The target is an outer membrane beta-barrel protein from Aeromonas: MVSQVTNWYLILTAFVLGIGTVSISHANENFLSVGTQEIGVQGSVDFNYSDKYQVLLNTNYGYFIDDGWEIGGDMDVNATKSYKSAAVGIFTEYNLVNSSNLTPYIGVGTQLLTANYNDAENHSSTDSFDATAMNFKLSTGVKYFVNKNVALTAEVNHNIATDDLHMSGGDPKHSLTKFLIGTKFYF

Our starting minibinder was: LEELKRQFSGFALDFLGEIIRLQGMLFNDEDYSEDEIMQQVAVVMRLTDQFIAKSFEDQAEKEALANQ

Here is the predicted structure of the unmutated complex.
Amino acid sequence: MVSQVTNWYLILTAFVLGIGTVSISHANENFLSVGTQEIGVQGSVDFNYSDKYQVLLNTNYGYFIDDGWEIGGDMDVNATKSYKSAAVGIFTEYNLVNSSNLTPYIGVGTQLLTANYNDAENHSSTDSFDATAMNFKLSTGVKYFVNKNVALTAEVNHNIATDDLHMSGGDPKHSLTKFLIGTKFYF
Amino acid sequence: LEELKRQFSGFALDFLGEIIRLQGMLFNDEDYSEDEIMQQVAVVMRLTDQFIAKSFEDQAEKEALANQ
Repeated sequence: MVSQVTNWYLILTAFVLGIGTVSISHANENFLSVGTQEIGVQGSVDFNYSDKYQVLLNTNYGYFIDDGWEIGGDMDVNATKSYKSAAVGIFTEYNLVNSSNLTPYIGVGTQLLTANYNDAENHSSTDSFDATAMNFKLSTGVKYFVNKNVALTAEVNHNIATDDLHMSGGDPKHSLTKFLIGTKFYF
Repeated sequence: LEELKRQFSGFALDFLGEIIRLQGMLFNDEDYSEDEIMQQVAVVMRLTDQFIAKSFEDQAEKEALANQ
């Protein structure tokens, strides 16, 4: 069996490459209307983190199945020196379209989460682990459209896993709330 | 119009490639310093800015073509 680190990298690479092969030939005729495609990247970085650094990264591909209503797939990374996690799954999102360029949204998703913790420096009371569980994500945020094809985003999401696999500055737990900023592209 | 689509695809591939590089550094971080990881984050952010700038150029070119 390939190591957990190698497996995560291969899974993440395949997901990102899969997003990159999606055709962008379909016209986006109306604002967030049916048929619109979305590619997004959101994240957060902290290089003064107790475990050296923390990088949060989310990438997604979405498709609008009705005006303002999106379904898609996404991938999450949470990486510190000792902790690595990735989650891949599906989501649905409702965008509260209005007359302004600021569009609130709410979404839910379900993901397969795999996480690894290795305290090689013996600075933590947490035992090493390598495990997989399901994760359920509730998201809310805003999209600020700088033009018809690009939005800047700010999102808060709450993640509930079926096992204590989330870590952010402490012992592993079943839930984690994240704040992400980013950019989403519409085609 | 075909040239615009080709240039956009090139930006998208470069962007995805730099995201893949960042992921590889994060999951193999024994080979990289914190400064190197921070520089790769900055690369991704700079390409995001370039992608945004490209979207404005494409919008202006589409508007120019529509006025012919």

Every structure and every effect on binding here was computed, and none was measured.

## Mutant 1: Ile52→Gln

We began with Ile52→Gln in the binder's second helix. The starting design had no reliable pose, so Ile52 had no assignable partners. The variant was predicted to bind about as tightly as the start, our first baseline. Its pose was also uncertain.

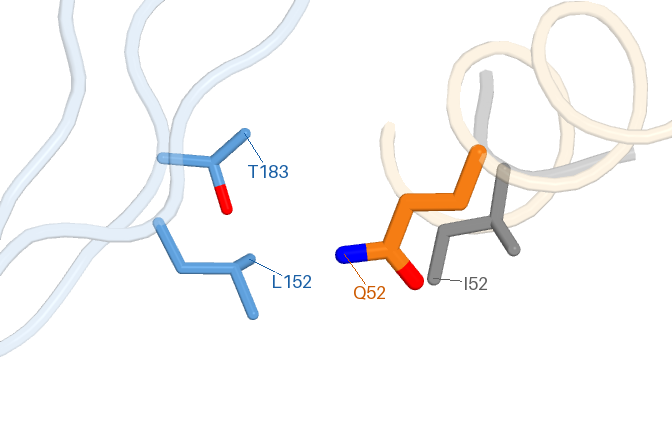
Ile52→Gln, with the old side chain overlaid in gray, the new in orange, and target Leu152 and Thr183 in blue. Each close-up shows one of several predicted models, with close polar atoms joined by dashes; the text follows the consensus of the predictions, so the two can differ.

## Mutant 2: Gln59→His

Farther along that helix came Gln59→His, again with no known partners. The predicted grip on the target loosened. Without a trustworthy pose, I could not say why.

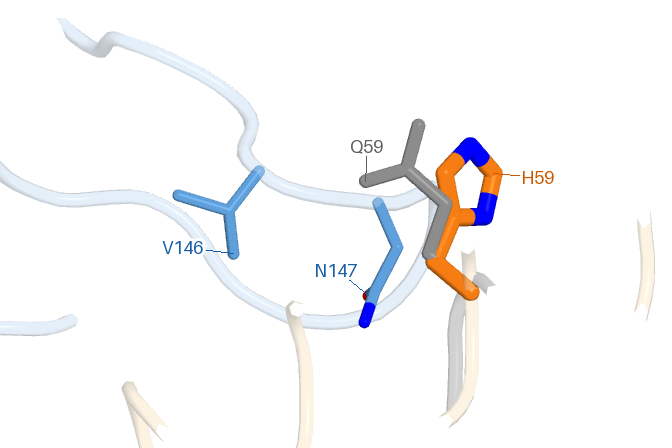
Gln59→His, overlaid, with target Val146 and Asn147.

## Mutant 3: Ser55→Tyr

Ser55→Tyr replaced a small second-helix residue whose contacts were unknown. As a result, predicted affinity decreased. The pose remained unsettled, so excess bulk was only a guess.

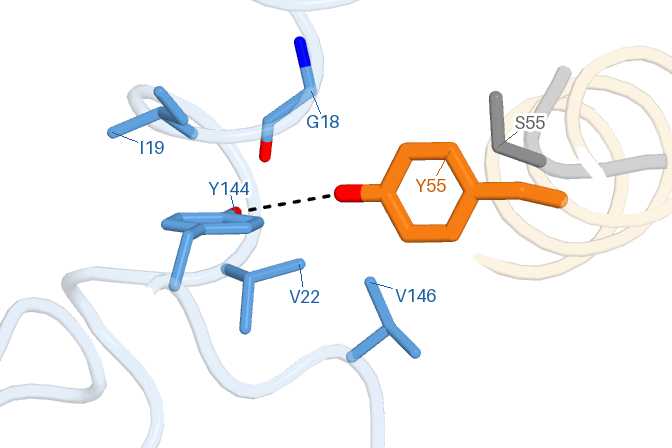
Ser55→Tyr, overlaid, with target Ile19, Val22, Tyr144 and Val146.

## Mutant 4: Ser55→Trp

Ser55→Trp swapped the same serine for a larger aromatic. Honestly, in the prediction this mutant looked like a step backward. No dependable contacts emerged, but the two results suggested that big rings suited this position poorly.

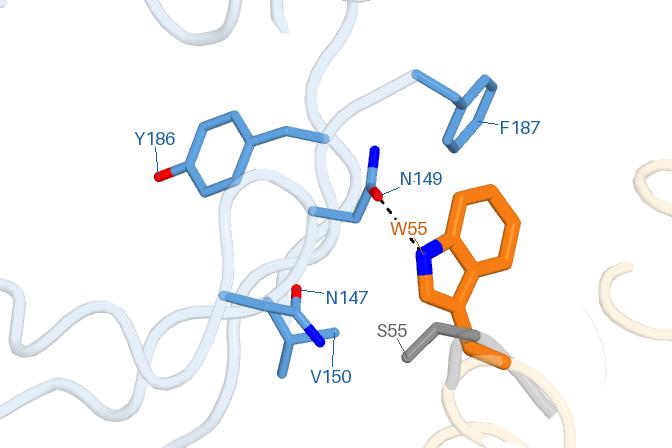
Ser55→Trp with target Asn147, Asn149, Val150, Tyr186 and Phe187.

## Mutant 5: Phe15→Pro and Met38→Phe

Next we had Phe15→Pro in the first helix with Met38→Phe in the second, neither position having known partners. Under these edits, computed affinity moved downward. The pose stayed unclear. Proline may have disrupted its helix, but neither edit was tested alone.

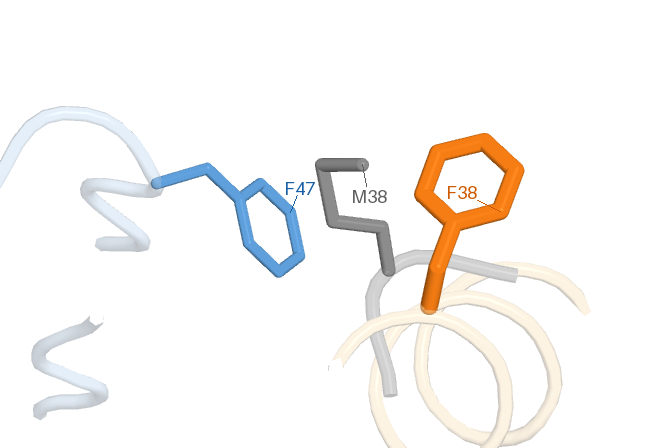
Met38→Phe with target Phe47.

## Mutant 6: Ile52→Arg

Ile52→Arg brought a positive charge to the second helix, where the isoleucine's contacts were still undefined. The binder ended up binding about as well as before in the model, again without a firm pose. The start remained our baseline.

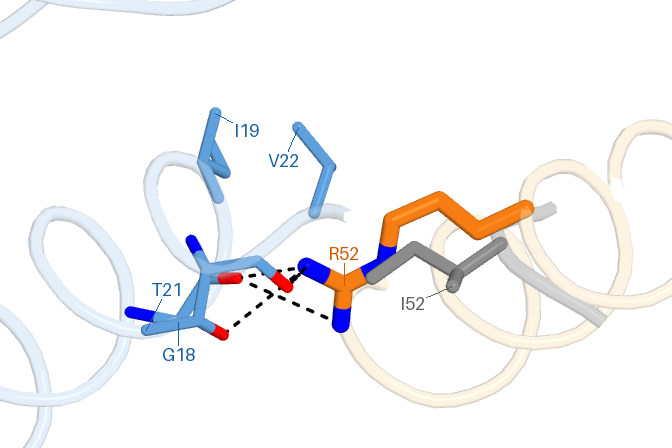
Ile52→Arg, overlaid, with target Gly18, Ile19, Thr21 and Val22.

## Mutant 7: Leu13→Trp

Leu13→Trp enlarged a first-helix residue with no established partners. This variant was predicted to bind more tightly than the baseline, and replaced it. Trp13 made no consistent target contact here, so the contacts did not explain the gain.

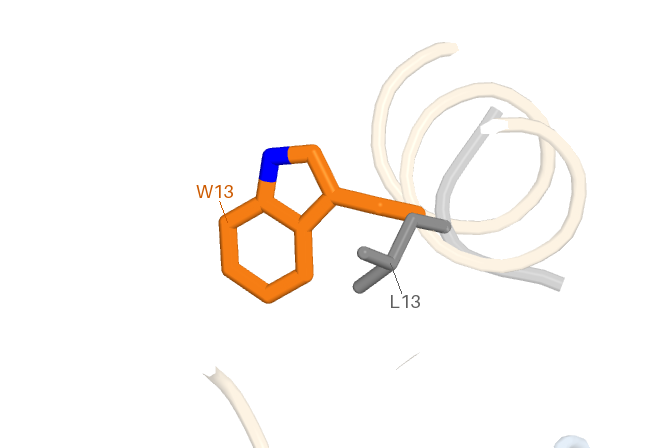
Leu13→Trp, overlaid, with no target residue near enough to draw.

## Mutant 8: Ile19→Ala

Ile19→Ala trimmed a first-helix side chain that had rested against target Val41 and Thr59. The modelled grip tightened, and the edit was kept. Ala19 only grazed target Val41, Leu57 and Thr59, but binder Phe8, Trp13 and Phe15 now met target Asn149, Ile39 and Val41, respectively. Removing bulk probably let the helix settle against the strands.

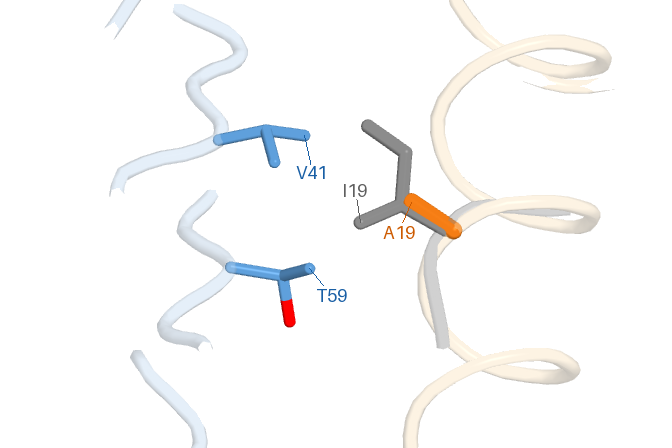
Ile19→Ala, overlaid, with target Val41 and Thr59.

## Mutant 9: Glu34→His

Glu34→His changed a second-helix residue with no lasting target contact. Predicted affinity held, and the baseline stood. His34 found no stable partner either, which may explain the indifference, although binder Thr48 picked up target Phe185.

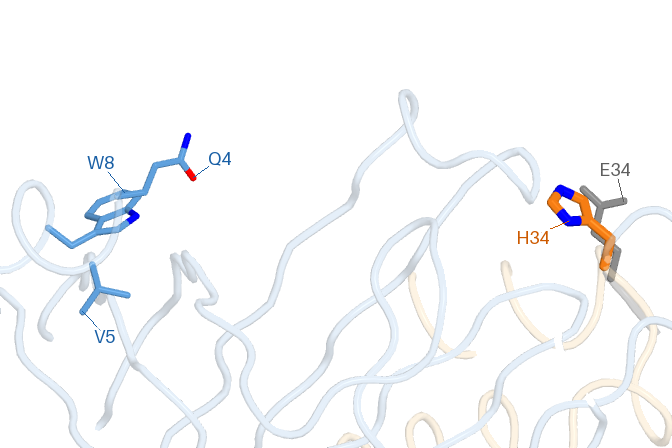
Glu34→His with target Gln4, Val5 and Trp8.

## Mutant 10: Trp13→Asp

Trp13→Asp replaced the first-helix ring that by now lay against target Ile39 and Tyr61. This mutant looked like a setback in the prediction. Asp13 had no steady partner, and binder Leu16 and Ile20 lost target Ile39 and Thr59, respectively. Binder Ala12 reached target Ile39 and binder Phe56 reached target Ser23, apparently without compensating. A short, charged side chain was probably a poor match for this greasy patch.

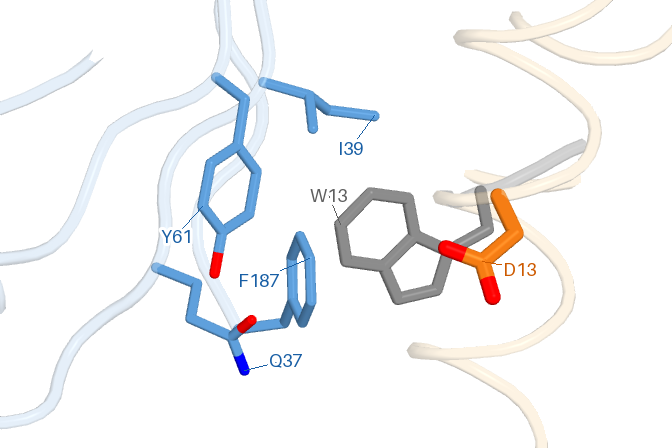
Trp13→Asp with target Gln37, Ile39, Tyr61 and Phe187.

## Mutant 11: Trp13→Phe and Gln59→Glu

Trp13→Phe shrank that same ring, while Gln59→Glu changed a second-helix residue that brushed target Asn147. Under this pair, computed affinity hardly moved, and neither edit was kept. Phe13 covered target Ile39, Tyr61 and Phe187, Glu59 skimmed target Ser25, His26 and Asn147, and binder Ile52 gained target Phe185. Another aromatic seemed able to serve at position 13, though the pairing could have hidden offsetting effects.

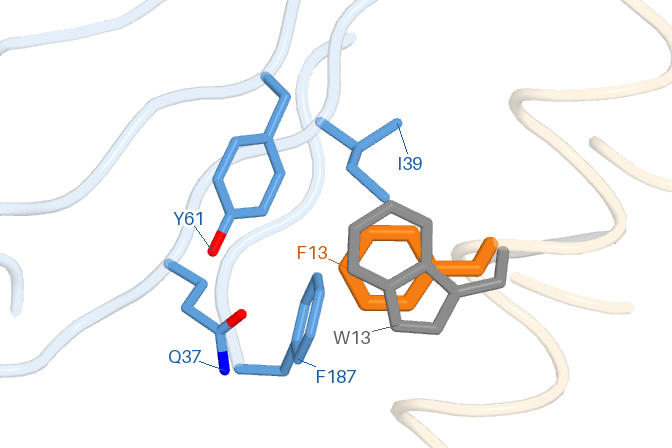
Trp13→Phe with target Gln37, Ile39, Tyr61 and Phe187.

## Mutant 12: Lys62→Glu

Lys62→Glu reversed a charge late in the second helix, where the lysine had no regular partner. The binder ended up with better predicted binding and became the baseline. Glu62 formed a salt bridge with target Lys148, and binder Ile52 met target Phe185. Trading a like charge for an opposite one was the likely benefit.

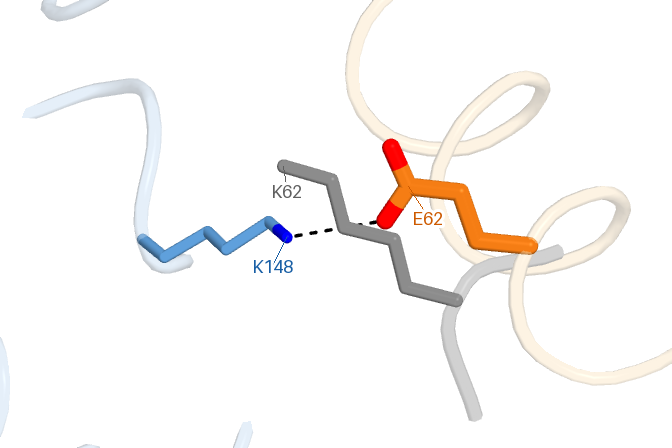
Lys62→Glu with target Lys148.

## Mutant 13: Glu34→Asp

Glu34→Asp shortened a second-helix acid that now leaned on target Gln4. The complex was predicted to be about as tight as the baseline, which stayed. Asp34 preserved both the contact and the charge, plausibly why little changed.

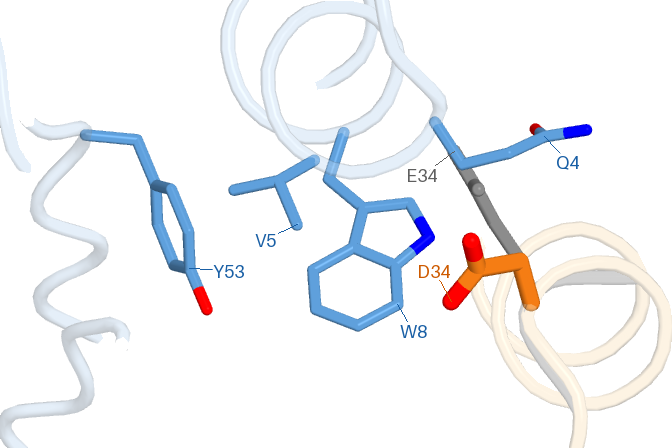
Glu34→Asp with target Gln4, Val5, Trp8 and Tyr53.

## Mutant 14: Ile37→Met

Ile37→Met altered a second-helix residue lying against target Trp8. The computed grip neither tightened nor loosened, so isoleucine stayed. Met37 made no persistent contact, suggesting that the original one contributed little.

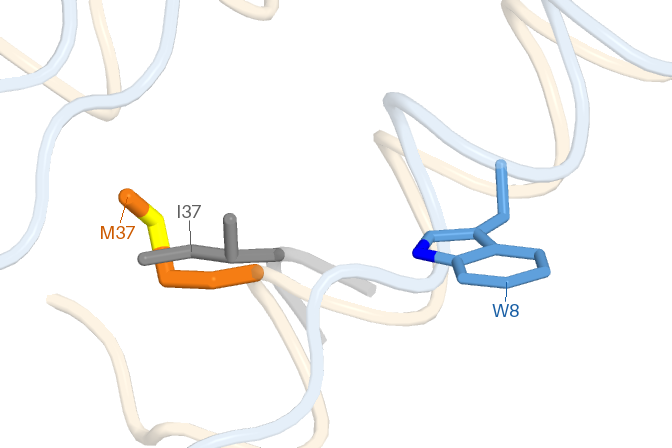
Ile37→Met with target Trp8.

## Mutant 15: Phe51→Gly and Asp58→Ile

Phe51→Gly and Asp58→Ile came together in the second helix. Phe51 had pressed against target Phe185, while Asp58 had no steady partner. As a result of the pair, predicted affinity increased greatly, and both edits were carried forward.

Gly51 only grazed target Val150 and Phe185, and Ile58 brushed target Asn149. Meanwhile, target Phe185 lost binder Ile52 but gained binder Phe8 and Ala12, with Phe8 also reaching target Val150. Perhaps removing the ring made room for the first helix, or perhaps losing the acid helped. Neither edit could be credited alone.

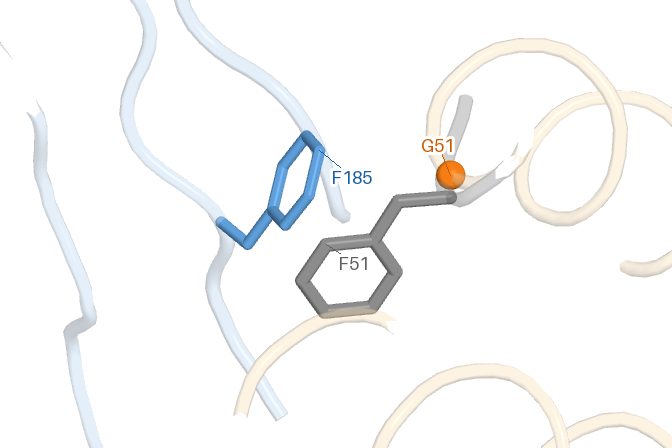
Phe51→Gly with target Phe185.

## Mutant 16: Ala12→Leu

Ala12→Leu enlarged a first-helix residue nestled against target Phe185 and Phe187. Honestly, the prediction looked like a wash, and alanine stayed. Leu12 retained both partners. Binder Met45 gained target Phe15, and binder Ile52 traded target Val150 for Phe185, while binder Phe8 and Ala19 lost target Val150 and Val41, respectively. These shifts may have cancelled out.

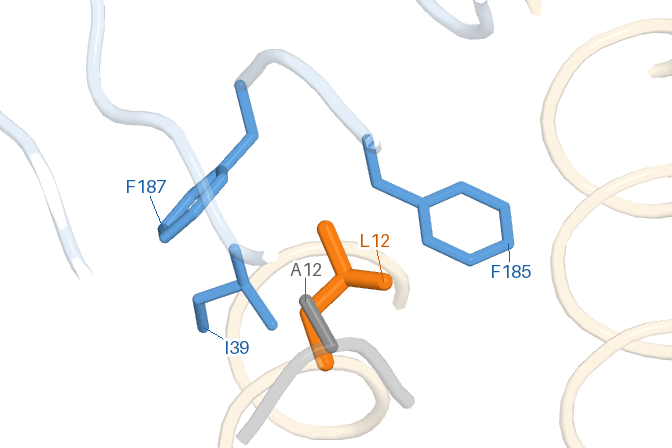
Ala12→Leu, overlaid, with target Ile39, Phe185 and Phe187.

## Mutant 17: Phe27→Ser

Phe27→Ser removed a ring late in the first helix that covered target Lys84, Ser85 and Ala86. Under this edit, modelled affinity did not really move, and the baseline stood. Ser27 only skimmed target Val77, Lys84 and Ala86, so the ring's packing appeared dispensable.

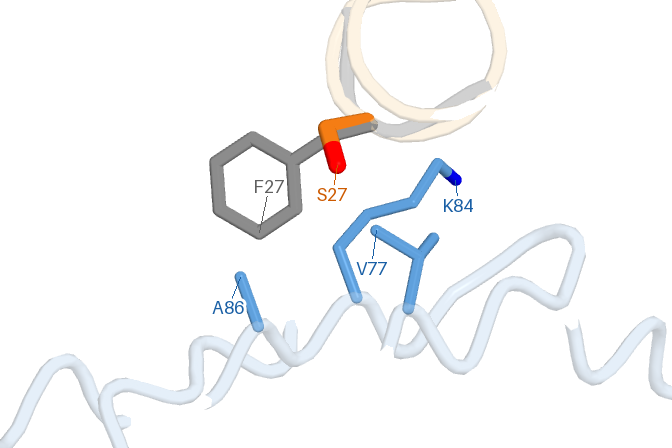
Phe27→Ser, overlaid, with target Val77, Lys84 and Ala86.

## Mutant 18: Ile20→Val

Ile20→Val took one carbon from a first-helix residue sitting on target Thr59. The binder was expected to bind about as well as before, and the edit was not kept. Val20 still reached Thr59, which probably sufficed, and binder Met45 gained target Phe15.

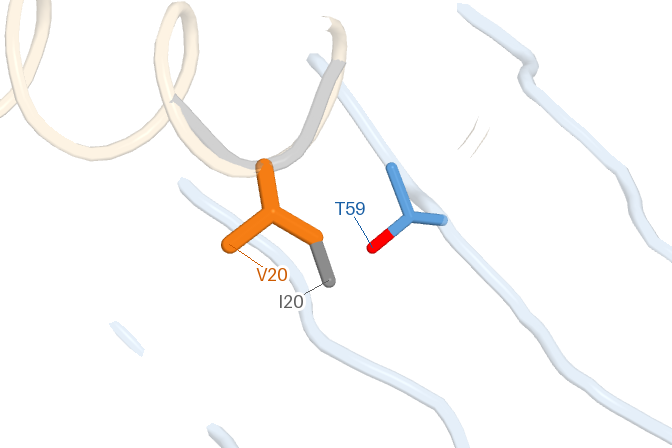
Ile20→Val, overlaid, with target Thr59.

## The overall best design

The best design combined Leu13→Trp, Ile19→Ala, Phe51→Gly, Asp58→Ile and Lys62→Glu. It was predicted to bind far better than the start, with a confidently modelled interface.

Its sequence was: LEELKRQFSGFAWDFLGEAIRLQGMLFNDEDYSEDEIMQQVAVVMRLTDQGIAKSFEIQAEEEALANQ

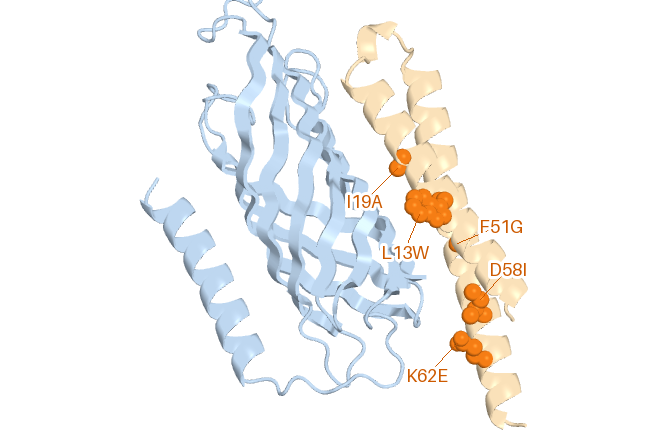
The final complex, with the target pale blue, the binder pale orange, and side chains differing from the start as orange spheres.

## What the predictions favored

So what did this target want? The predictions favored a largely hydrophobic first helix lying close against its strands. Binder Phe8 and Ala12 covered target Phe185 and Phe187, while binder Phe15 and Leu16 shared target Ile39. Position 13 favored an aromatic against target Ile39 and Tyr61, position 19 favored a small residue beside target Val41, and position 20 accepted isoleucine or valine. In the second helix, Gly51 and Ile58 were favored as a pair.

Polar contacts completed the interface, with an acid favored at position 62, opposite target Lys148. Binder Gln23 hydrogen-bonded to target Thr59 and the backbone of Leu57 and Met75, and binder Asp29 formed a salt bridge with target Lys84, though neither binder position was varied. Binder Ser55 hydrogen-bonded to target Asn147.

The predictions argued against aspartate at 13 and, less certainly because those poses were unreliable, against large rings at 55, histidine at 59, and Pro15 combined with Phe38.